# Shaping a nanobody against a FeoA family protein

The target was a FeoA family protein from Ignavibacteriales, possibly a single domain of it. Its site combined exposed strands with neighbouring helices rich in hydrophobic side chains. The binder was a 124-residue nanobody, numbered sequentially rather than by an antibody scheme.

Target sequence: MNNITLDKARKGNLITIVNLPGGEINAQLIRIGISEGETLACLQRLPGGTIILQKNRQEIAVGYDLAKNIKIILR

Starting nanobody: QVQLQESGGGLVQAGGSLRLSCAASGRTFSLFAMGWFRQAPGKEREFVATVLLSSGYTVYADFVKGRFTLSRDNAKNMVYLQMNSLKPEDTAVYYCGATGKDFVLVLAGFYDYWGQGTQVTVSS

In silico complex, binder last:
Amino acid sequence: MNNITLDKARKGNLITIVNLPGGEINAQLIRIGISEGETLACLQRLPGGTIILQKNRQEIAVGYDLAKNIKIILR
Amino acid sequence: QVQLQESGGGLVQAGGSLRLSCAASGRTFSLFAMGWFRQAPGKEREFVATVLLSSGYTVYADFVKGRFTLSRDNAKNMVYLQMNSLKPEDTAVYYCGATGKDFVLVLAGFYDYWGQGTQVTVSS
């Protein structure tokens, strides 16, 4: 059981969201396809820690400060 | 602290092209990303495209991929949205947004600075 956070994802990983950080930000994240139980591809980790995720054809840029608070499982 | 000024909106026929510009001034060194959102009457502000200013990495909404291209001019603190193959459903007020925060760059709620908006109208 690898209980890590999204900031640790790397290009080529498939990740499943385990926990969101809570609060009002969760509703906004869910609207764009970042919800608990969803599996997304990690396309890239940019300098500075920004994680580029892909859900279907939509790219989603998640910053380092937020990515550290999203728990994931590597698939 | 940061001011944004859009330009380039207007009326264009379907299939046509338009180039939007956004000039940033003020404390622009603190910005992490600049991008474009749009809002049609009665709808929420919708993500179009954004660029991470340090890396140049650009993220696009799925509905505009292949038609719109976001570019930047670092020397002038400008971003440009080249819009091709325009459709009537692209009709909206287009807003330039900027943020100094590295959060979720496809969500309007995380952008701290906004321009006044520029109208794009695509006729059939």

Nothing was measured in the lab: every structure was predicted, and each effect was judged from a computed score for the interface.

Initially, the binder's CDR2 and nearby framework lay along the target's strands. CDR3 made backbone hydrogen bonds to target Ala61 and Gly63 and reached the helical residues Ile25, Gln28 and Ile32. All mutations below were in the binder, each step building on the running best.

## CDR2 and CDR3 along the target's strands

Step 1, Tyr57 to Leu in CDR2, gave a far poorer predicted binder. The tyrosine had rested on target Leu46 and Ile52 and hydrogen-bonded to Glu59. Leucine cannot make that bond, which may have mattered, but the variant could not be placed reliably.

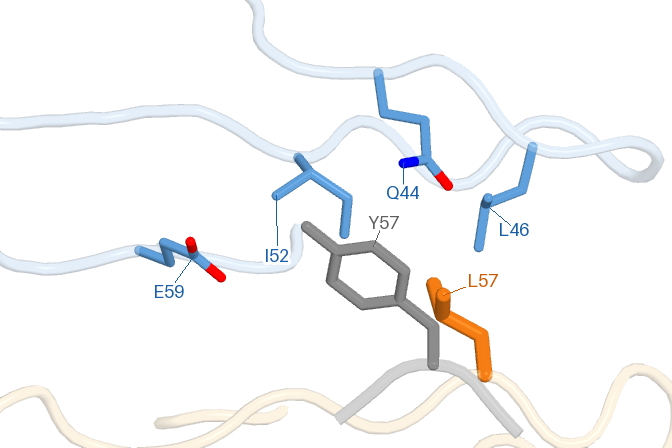
Binder Tyr57 to Leu near target Gln44, Leu46, Ile52 and Glu59, with the old side chain gray, the new one orange and target residues blue. Here and below, any dashes link polar atoms that lie close in one sampled model; the text goes by what most predictions agree on, which may be fewer bonds.

Step 2 combined Ser55 to Tyr, Tyr57 to Val and Asp102 to His, and was predicted to be harmful. Ser55 had only grazed target Leu46, while Asp102 in CDR3 had touched Gly63 and bonded to the Tyr64 backbone. The new arrangement was uncertain, and no single mutation could be blamed.

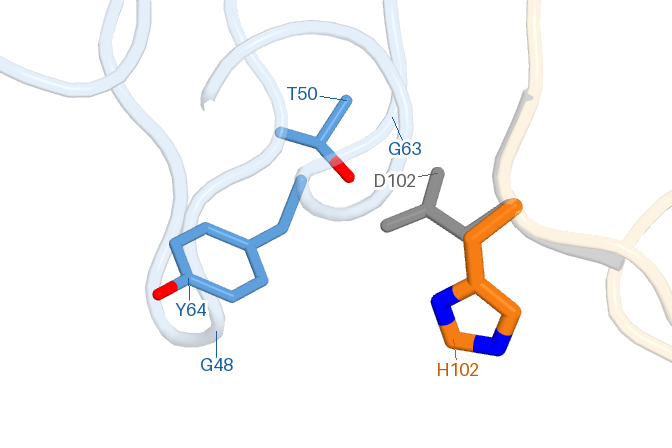
Binder Asp102 to His, with target Gly48, Thr50, Gly63 and Tyr64.

In step 3, Phe103 to Lys with Val104 to Ile was predicted to be tolerated. Lysine kept the main-chain bond to target Gly63, which needs no particular side chain. Isoleucine reached target Leu29 and Leu66, which valine had merely brushed, without net benefit.

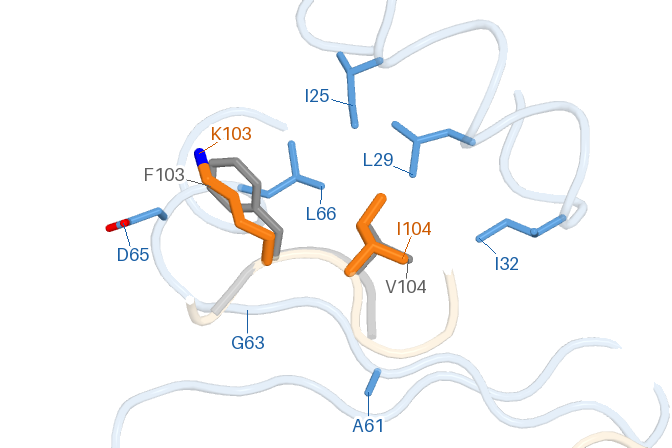
Binder Phe103 to Lys and Val104 to Ile, with target Ile25, Leu29, Ile32, Gly63 and Leu66.

Tyr57 to Leu, Val59 to Gly and Leu105 to Val, together in step 4, were predicted to bind worse. Besides removing the tyrosine, they trimmed side chains that had covered target Glu59 and Ala61. No dependable model of the complex emerged.

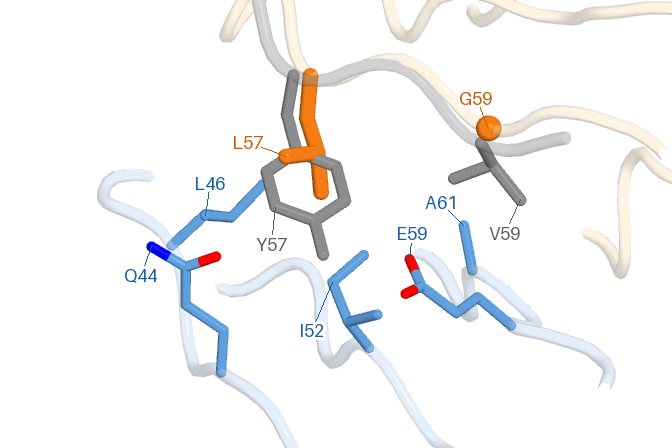
Binder Tyr57 to Leu and Val59 to Gly, with target Leu46, Ile52, Glu59 and Ala61.

Step 5, Tyr57 to His with Val104 to Met, was inferior by the score. Histidine still lay against target Leu46 and Ile52 but lost the bond to Glu59. Methionine reached target Leu29, Ile32, Val62 and Leu66, so extra hydrophobic contact did not ensure a gain.

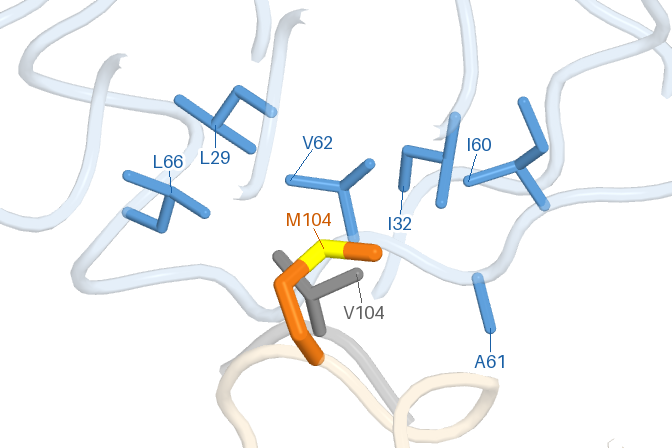
Binder Val104 to Met, with target Leu29, Ile32, Val62 and Leu66.

Asp102 to Glu, in step 6, was predicted to be harmless. The longer acid gave up the contacts with target Gly63 and Tyr64 and approached the like-charged Asp65, suggesting that those contacts contributed little.

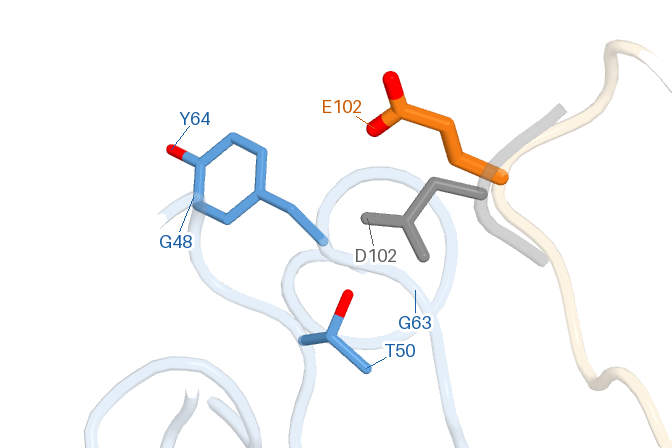
Binder Asp102 to Glu, with target Gly48, Thr50, Gly63 and Tyr64.

Step 7, Val59 to Trp in CDR2, produced a better predicted binder and became the running best. Valine had simply touched target Glu59; the indole hydrogen-bonded to it and covered Ile52. The nanobody also shifted into a second pose, bringing its Phe32 and Leu52 onto target Ala61 and breaking the salt bridge from its Glu44 to target Arg31. The gain may have reflected this whole rearrangement.

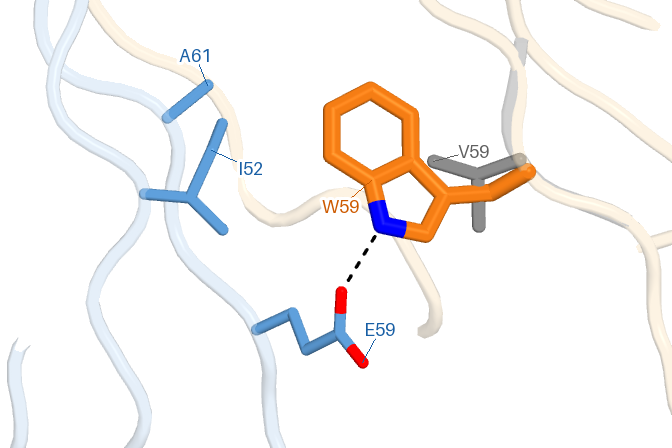
Binder Val59 to Trp, with the old binder laid onto the new pose beside target Ile52, Glu59 and Ala61.

Step 8 applied Tyr57 to Leu in this background and was predicted to be damaging. Here the tyrosine had touched target Leu46 and hydrogen-bonded to Gln44, whereas leucine offered only hydrophobic contact with Leu46 and Ile52. A long ring with a polar tip seemed to suit this mixed surface in both poses.

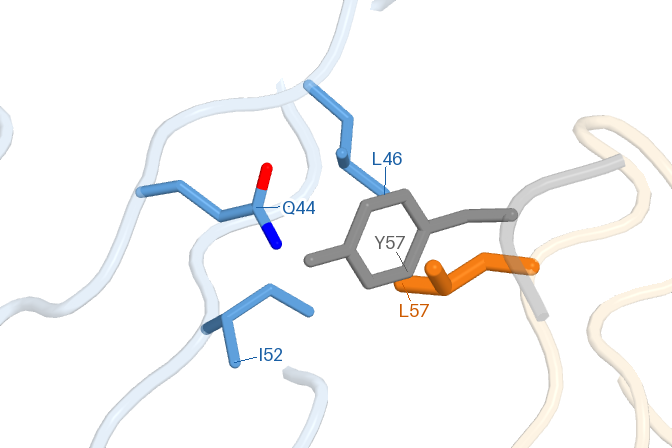
Binder Tyr57 to Leu, with target Gln44, Leu46 and Ile52.

## The helical face and the neighbouring strand

Phe103 to Val, in step 9, was predicted to bind far worse. In the second pose, the ring had nestled among target Ile25, Gln28, Leu29, Ile32 and Leu66. Valine was probably too short to fill that space, though its placement remained unresolved.

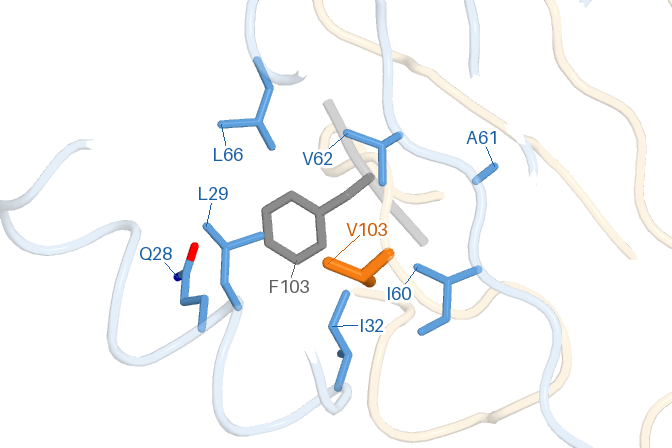
Binder Phe103 to Val, with the variant laid onto the earlier pose beside target Gln28, Leu29, Ile32 and Leu66.

Step 10, Phe103 to Gly, was likewise far inferior by the score. Glycine removed the side chain from that same hydrophobic patch and gave no trustworthy pose. Position 103 apparently now depended on bulk, although it had accepted lysine in the first pose.

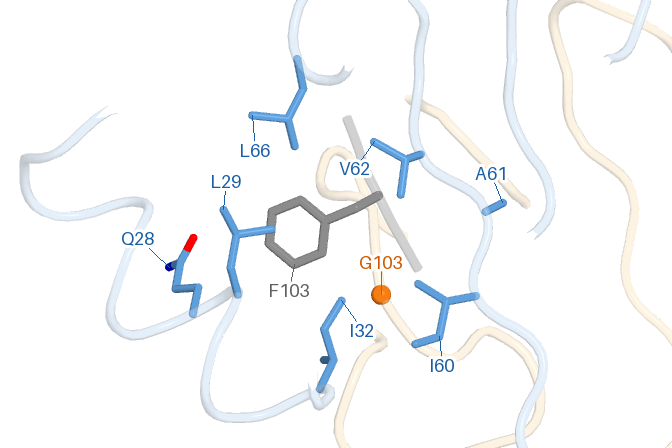
Binder Phe103 to Gly, with the variant laid onto the earlier pose beside target Gln28, Leu29, Ile32 and Leu66.

Step 11 paired Asp102 to Met with Leu105 to Ile and was predicted to be tolerated. Methionine lost a hydrogen bond to the target's Leu66 backbone but kept the main-chain bond to Gly63. Isoleucine, like leucine, met target Ile32, Gln58 and Ile60. Binder Tyr57 traded target Gln44 for Ile52, so that particular hydrogen bond seemed dispensable.

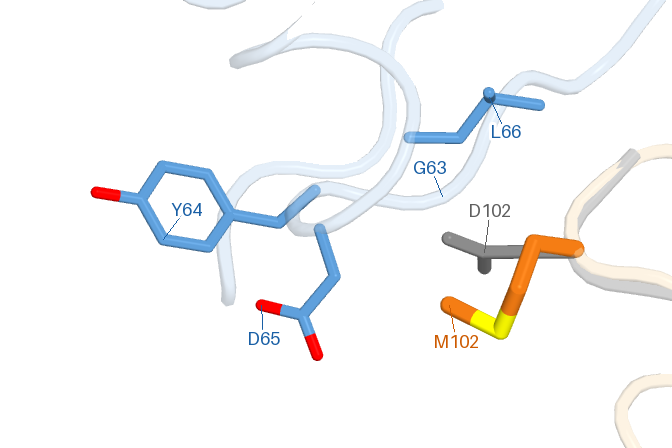
Binder Asp102 to Met, with target Gly63, Tyr64, Asp65 and Leu66.

Leu52 to Met with Phe110 to Leu, in step 12, made a far poorer predicted binder. Leu52 had covered target Ala61, and Phe110 had leaned on Arg31 and Ile32. Either loss of fit could have been responsible, as the variant could not be docked with confidence.

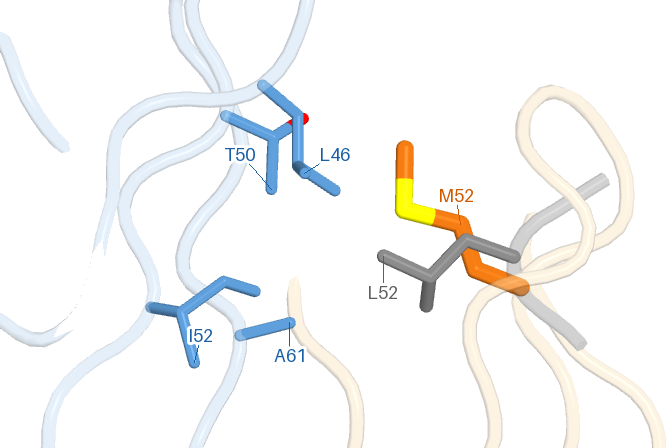
Binder Leu52 to Met, with target Leu46, Thr50, Ile52 and Ala61.

In step 13, Phe103 to Tyr with Val106 to Ile was predicted to be advantageous, and both were carried forward. Tyrosine kept target Ile25, Gln28 and Leu66 but left Leu29 and Ile32, while isoleucine preserved valine's backbone bond and contact with Glu59. Binder Lys101 gained a salt bridge to target Glu24, which may have helped, but neither mutation was tested alone.

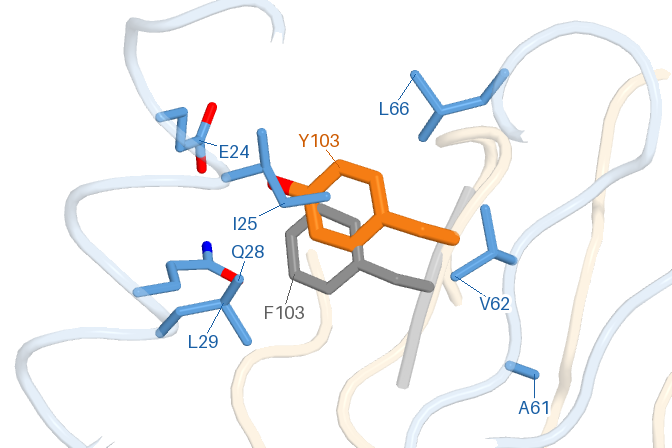
Binder Phe103 to Tyr, with target Glu24, Ile25, Gln28, Leu29 and Leu66.

## CDR3 around the target's strand edge

Step 14, Leu105 to Phe, was predicted to be very damaging. Leucine had sat among target Gln28, Ile32 and Ile60; phenylalanine instead lay over Ala61 and Gly63, with a backbone bond to Ala61. The pose shifted, and binder Phe32 and Leu52 lost their hold on that strand. Perhaps the ring was too large for leucine's niche.

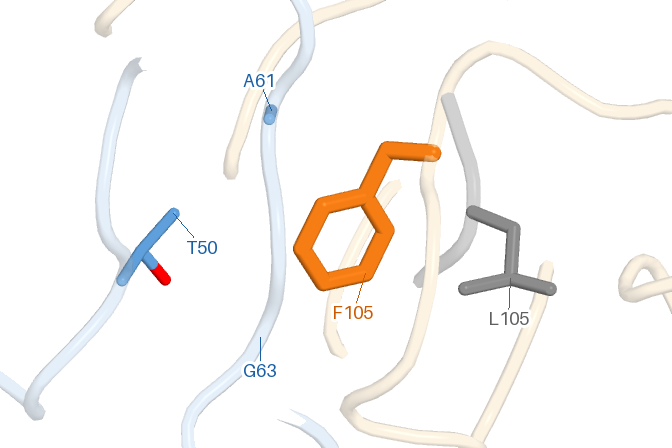
Binder Leu105 to Phe, with the old binder laid onto the new pose beside target Thr50, Ala61 and Gly63.

Asp102 to Ser with Val104 to Ile, in step 15, was predicted to bind far worse. The original residues had made main-chain bonds to target Gly63 and Ala61, respectively. Both replacements could in principle keep those bonds, and the unreliable model left the drop unexplained.

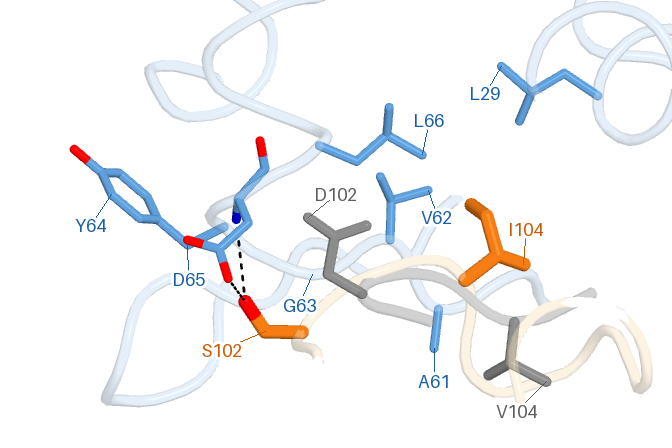
Binder Asp102 to Ser and Val104 to Ile, with target Ala61, Gly63 and Leu66.

Step 16, Trp59 to Val with Tyr103 to Lys, was far inferior by the score. Valine lost target Ile52 and the hydrogen bond to Glu59, while lysine left the helical patch and bonded to Gly63 through its backbone. The nanobody slid back toward the first pose, plausibly because both aromatic anchors of the second were gone.

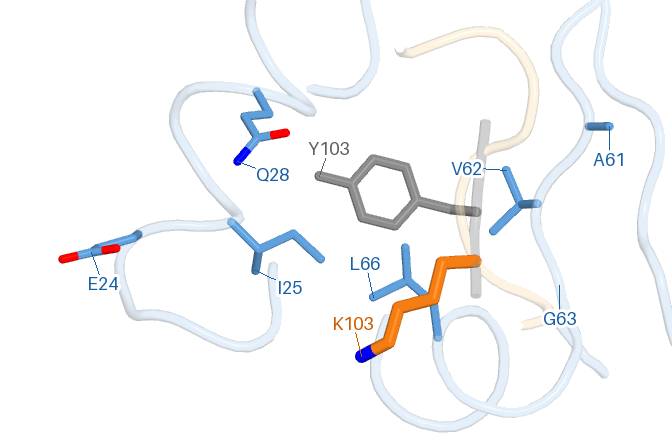
Binder Tyr103 to Lys, with target Ile25, Gln28, Gly63 and Leu66.

Step 17 combined Trp59 to Val, Leu105 to Phe and Gly109 to Ile, and gave a far better predicted binder, the new running best. Contacts of the first pose returned, including binder Glu44 with target Arg31, and Val59 again simply touched Glu59. Phe105 spread across target Thr50, Ala61 and Gly63, and Ile109 reached Gln28, where glycine had made no lasting contact. Phe105 had been harmful alone, so its effect apparently depended on its partners. Valine may have suited this pose while isoleucine braced it, but their shares were not separated.

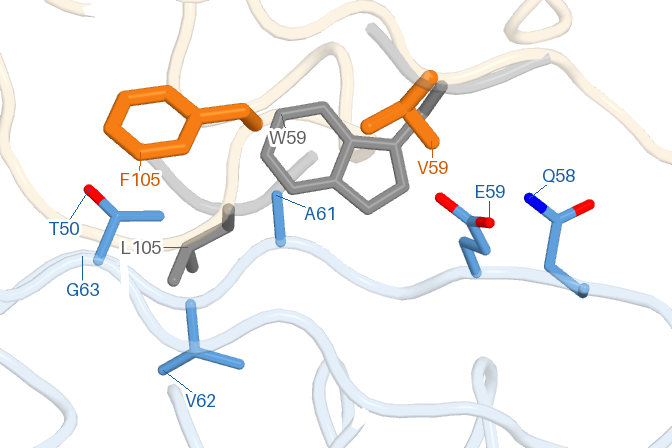
Binder Leu105 to Phe and Trp59 to Val, with the old binder laid onto the new pose beside target Thr50, Glu59, Ala61 and Gly63.

Val59 to His, Phe105 to Leu and Ile109 to Gln, in step 18, were predicted to be very harmful. They replaced the side chains meeting target Glu59, Ala61 and Gln28 with smaller or more polar ones. No convincing pose was found, and the individual effects stayed unknown.

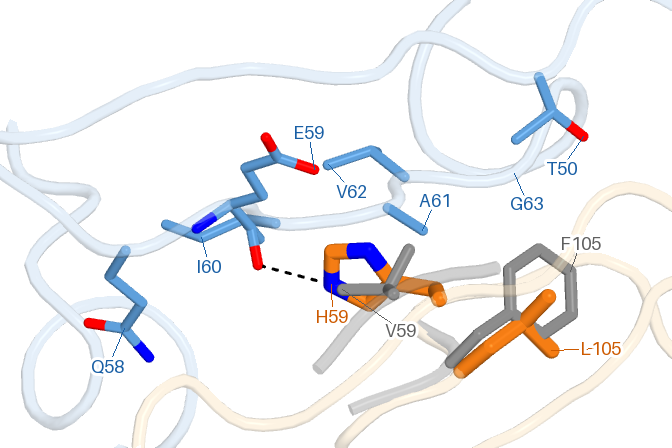
Binder Phe105 to Leu and Val59 to His, with target Thr50, Glu59, Ala61 and Gly63.

## The whole interface

The overall best came from step 17. It was a far better predicted binder than the start, with a confidently modelled interface, and carried Tyr103, Phe105, Ile106 and Ile109 as its changes.

Final nanobody: QVQLQESGGGLVQAGGSLRLSCAASGRTFSLFAMGWFRQAPGKEREFVATVLLSSGYTVYADFVKGRFTLSRDNAKNMVYLQMNSLKPEDTAVYYCGATGKDYVFILAIFYDYWGQGTQVTVSS

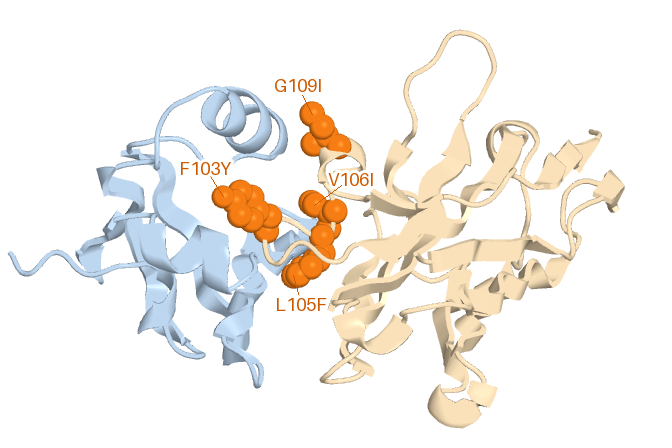
The final complex, with the target pale blue, the binder pale orange and side chains differing from the start as orange spheres.

The predictions favored a binder that gripped strands and helices together. On the strands, they favored Tyr57 over target Leu46 and Ile52, its polar tip bonded to Glu59, with a compact Val59 alongside. In that setting, Phe105 covered target Thr50, Ala61 and Gly63 while the CDR3 backbone bonded to the strand edge. On the helical side, they favored an aromatic residue at 103 against target Ile25 and Leu66, and hydrophobic side chains at 106, 107, 109 and 110 around Ile25, Gln28, Ile32 and Ile60. Framework Glu44 and Asp62 supplied salt bridges to target Arg31 and Arg57.

The predictions argued against replacing Tyr57 with leucine, shrinking position 103 while it filled the helical patch, or combining Trp59 with Phe105 without other changes. Above all, they favored choosing positions 59, 105 and 109 together, because a side chain that suited one pose could be costly in the other.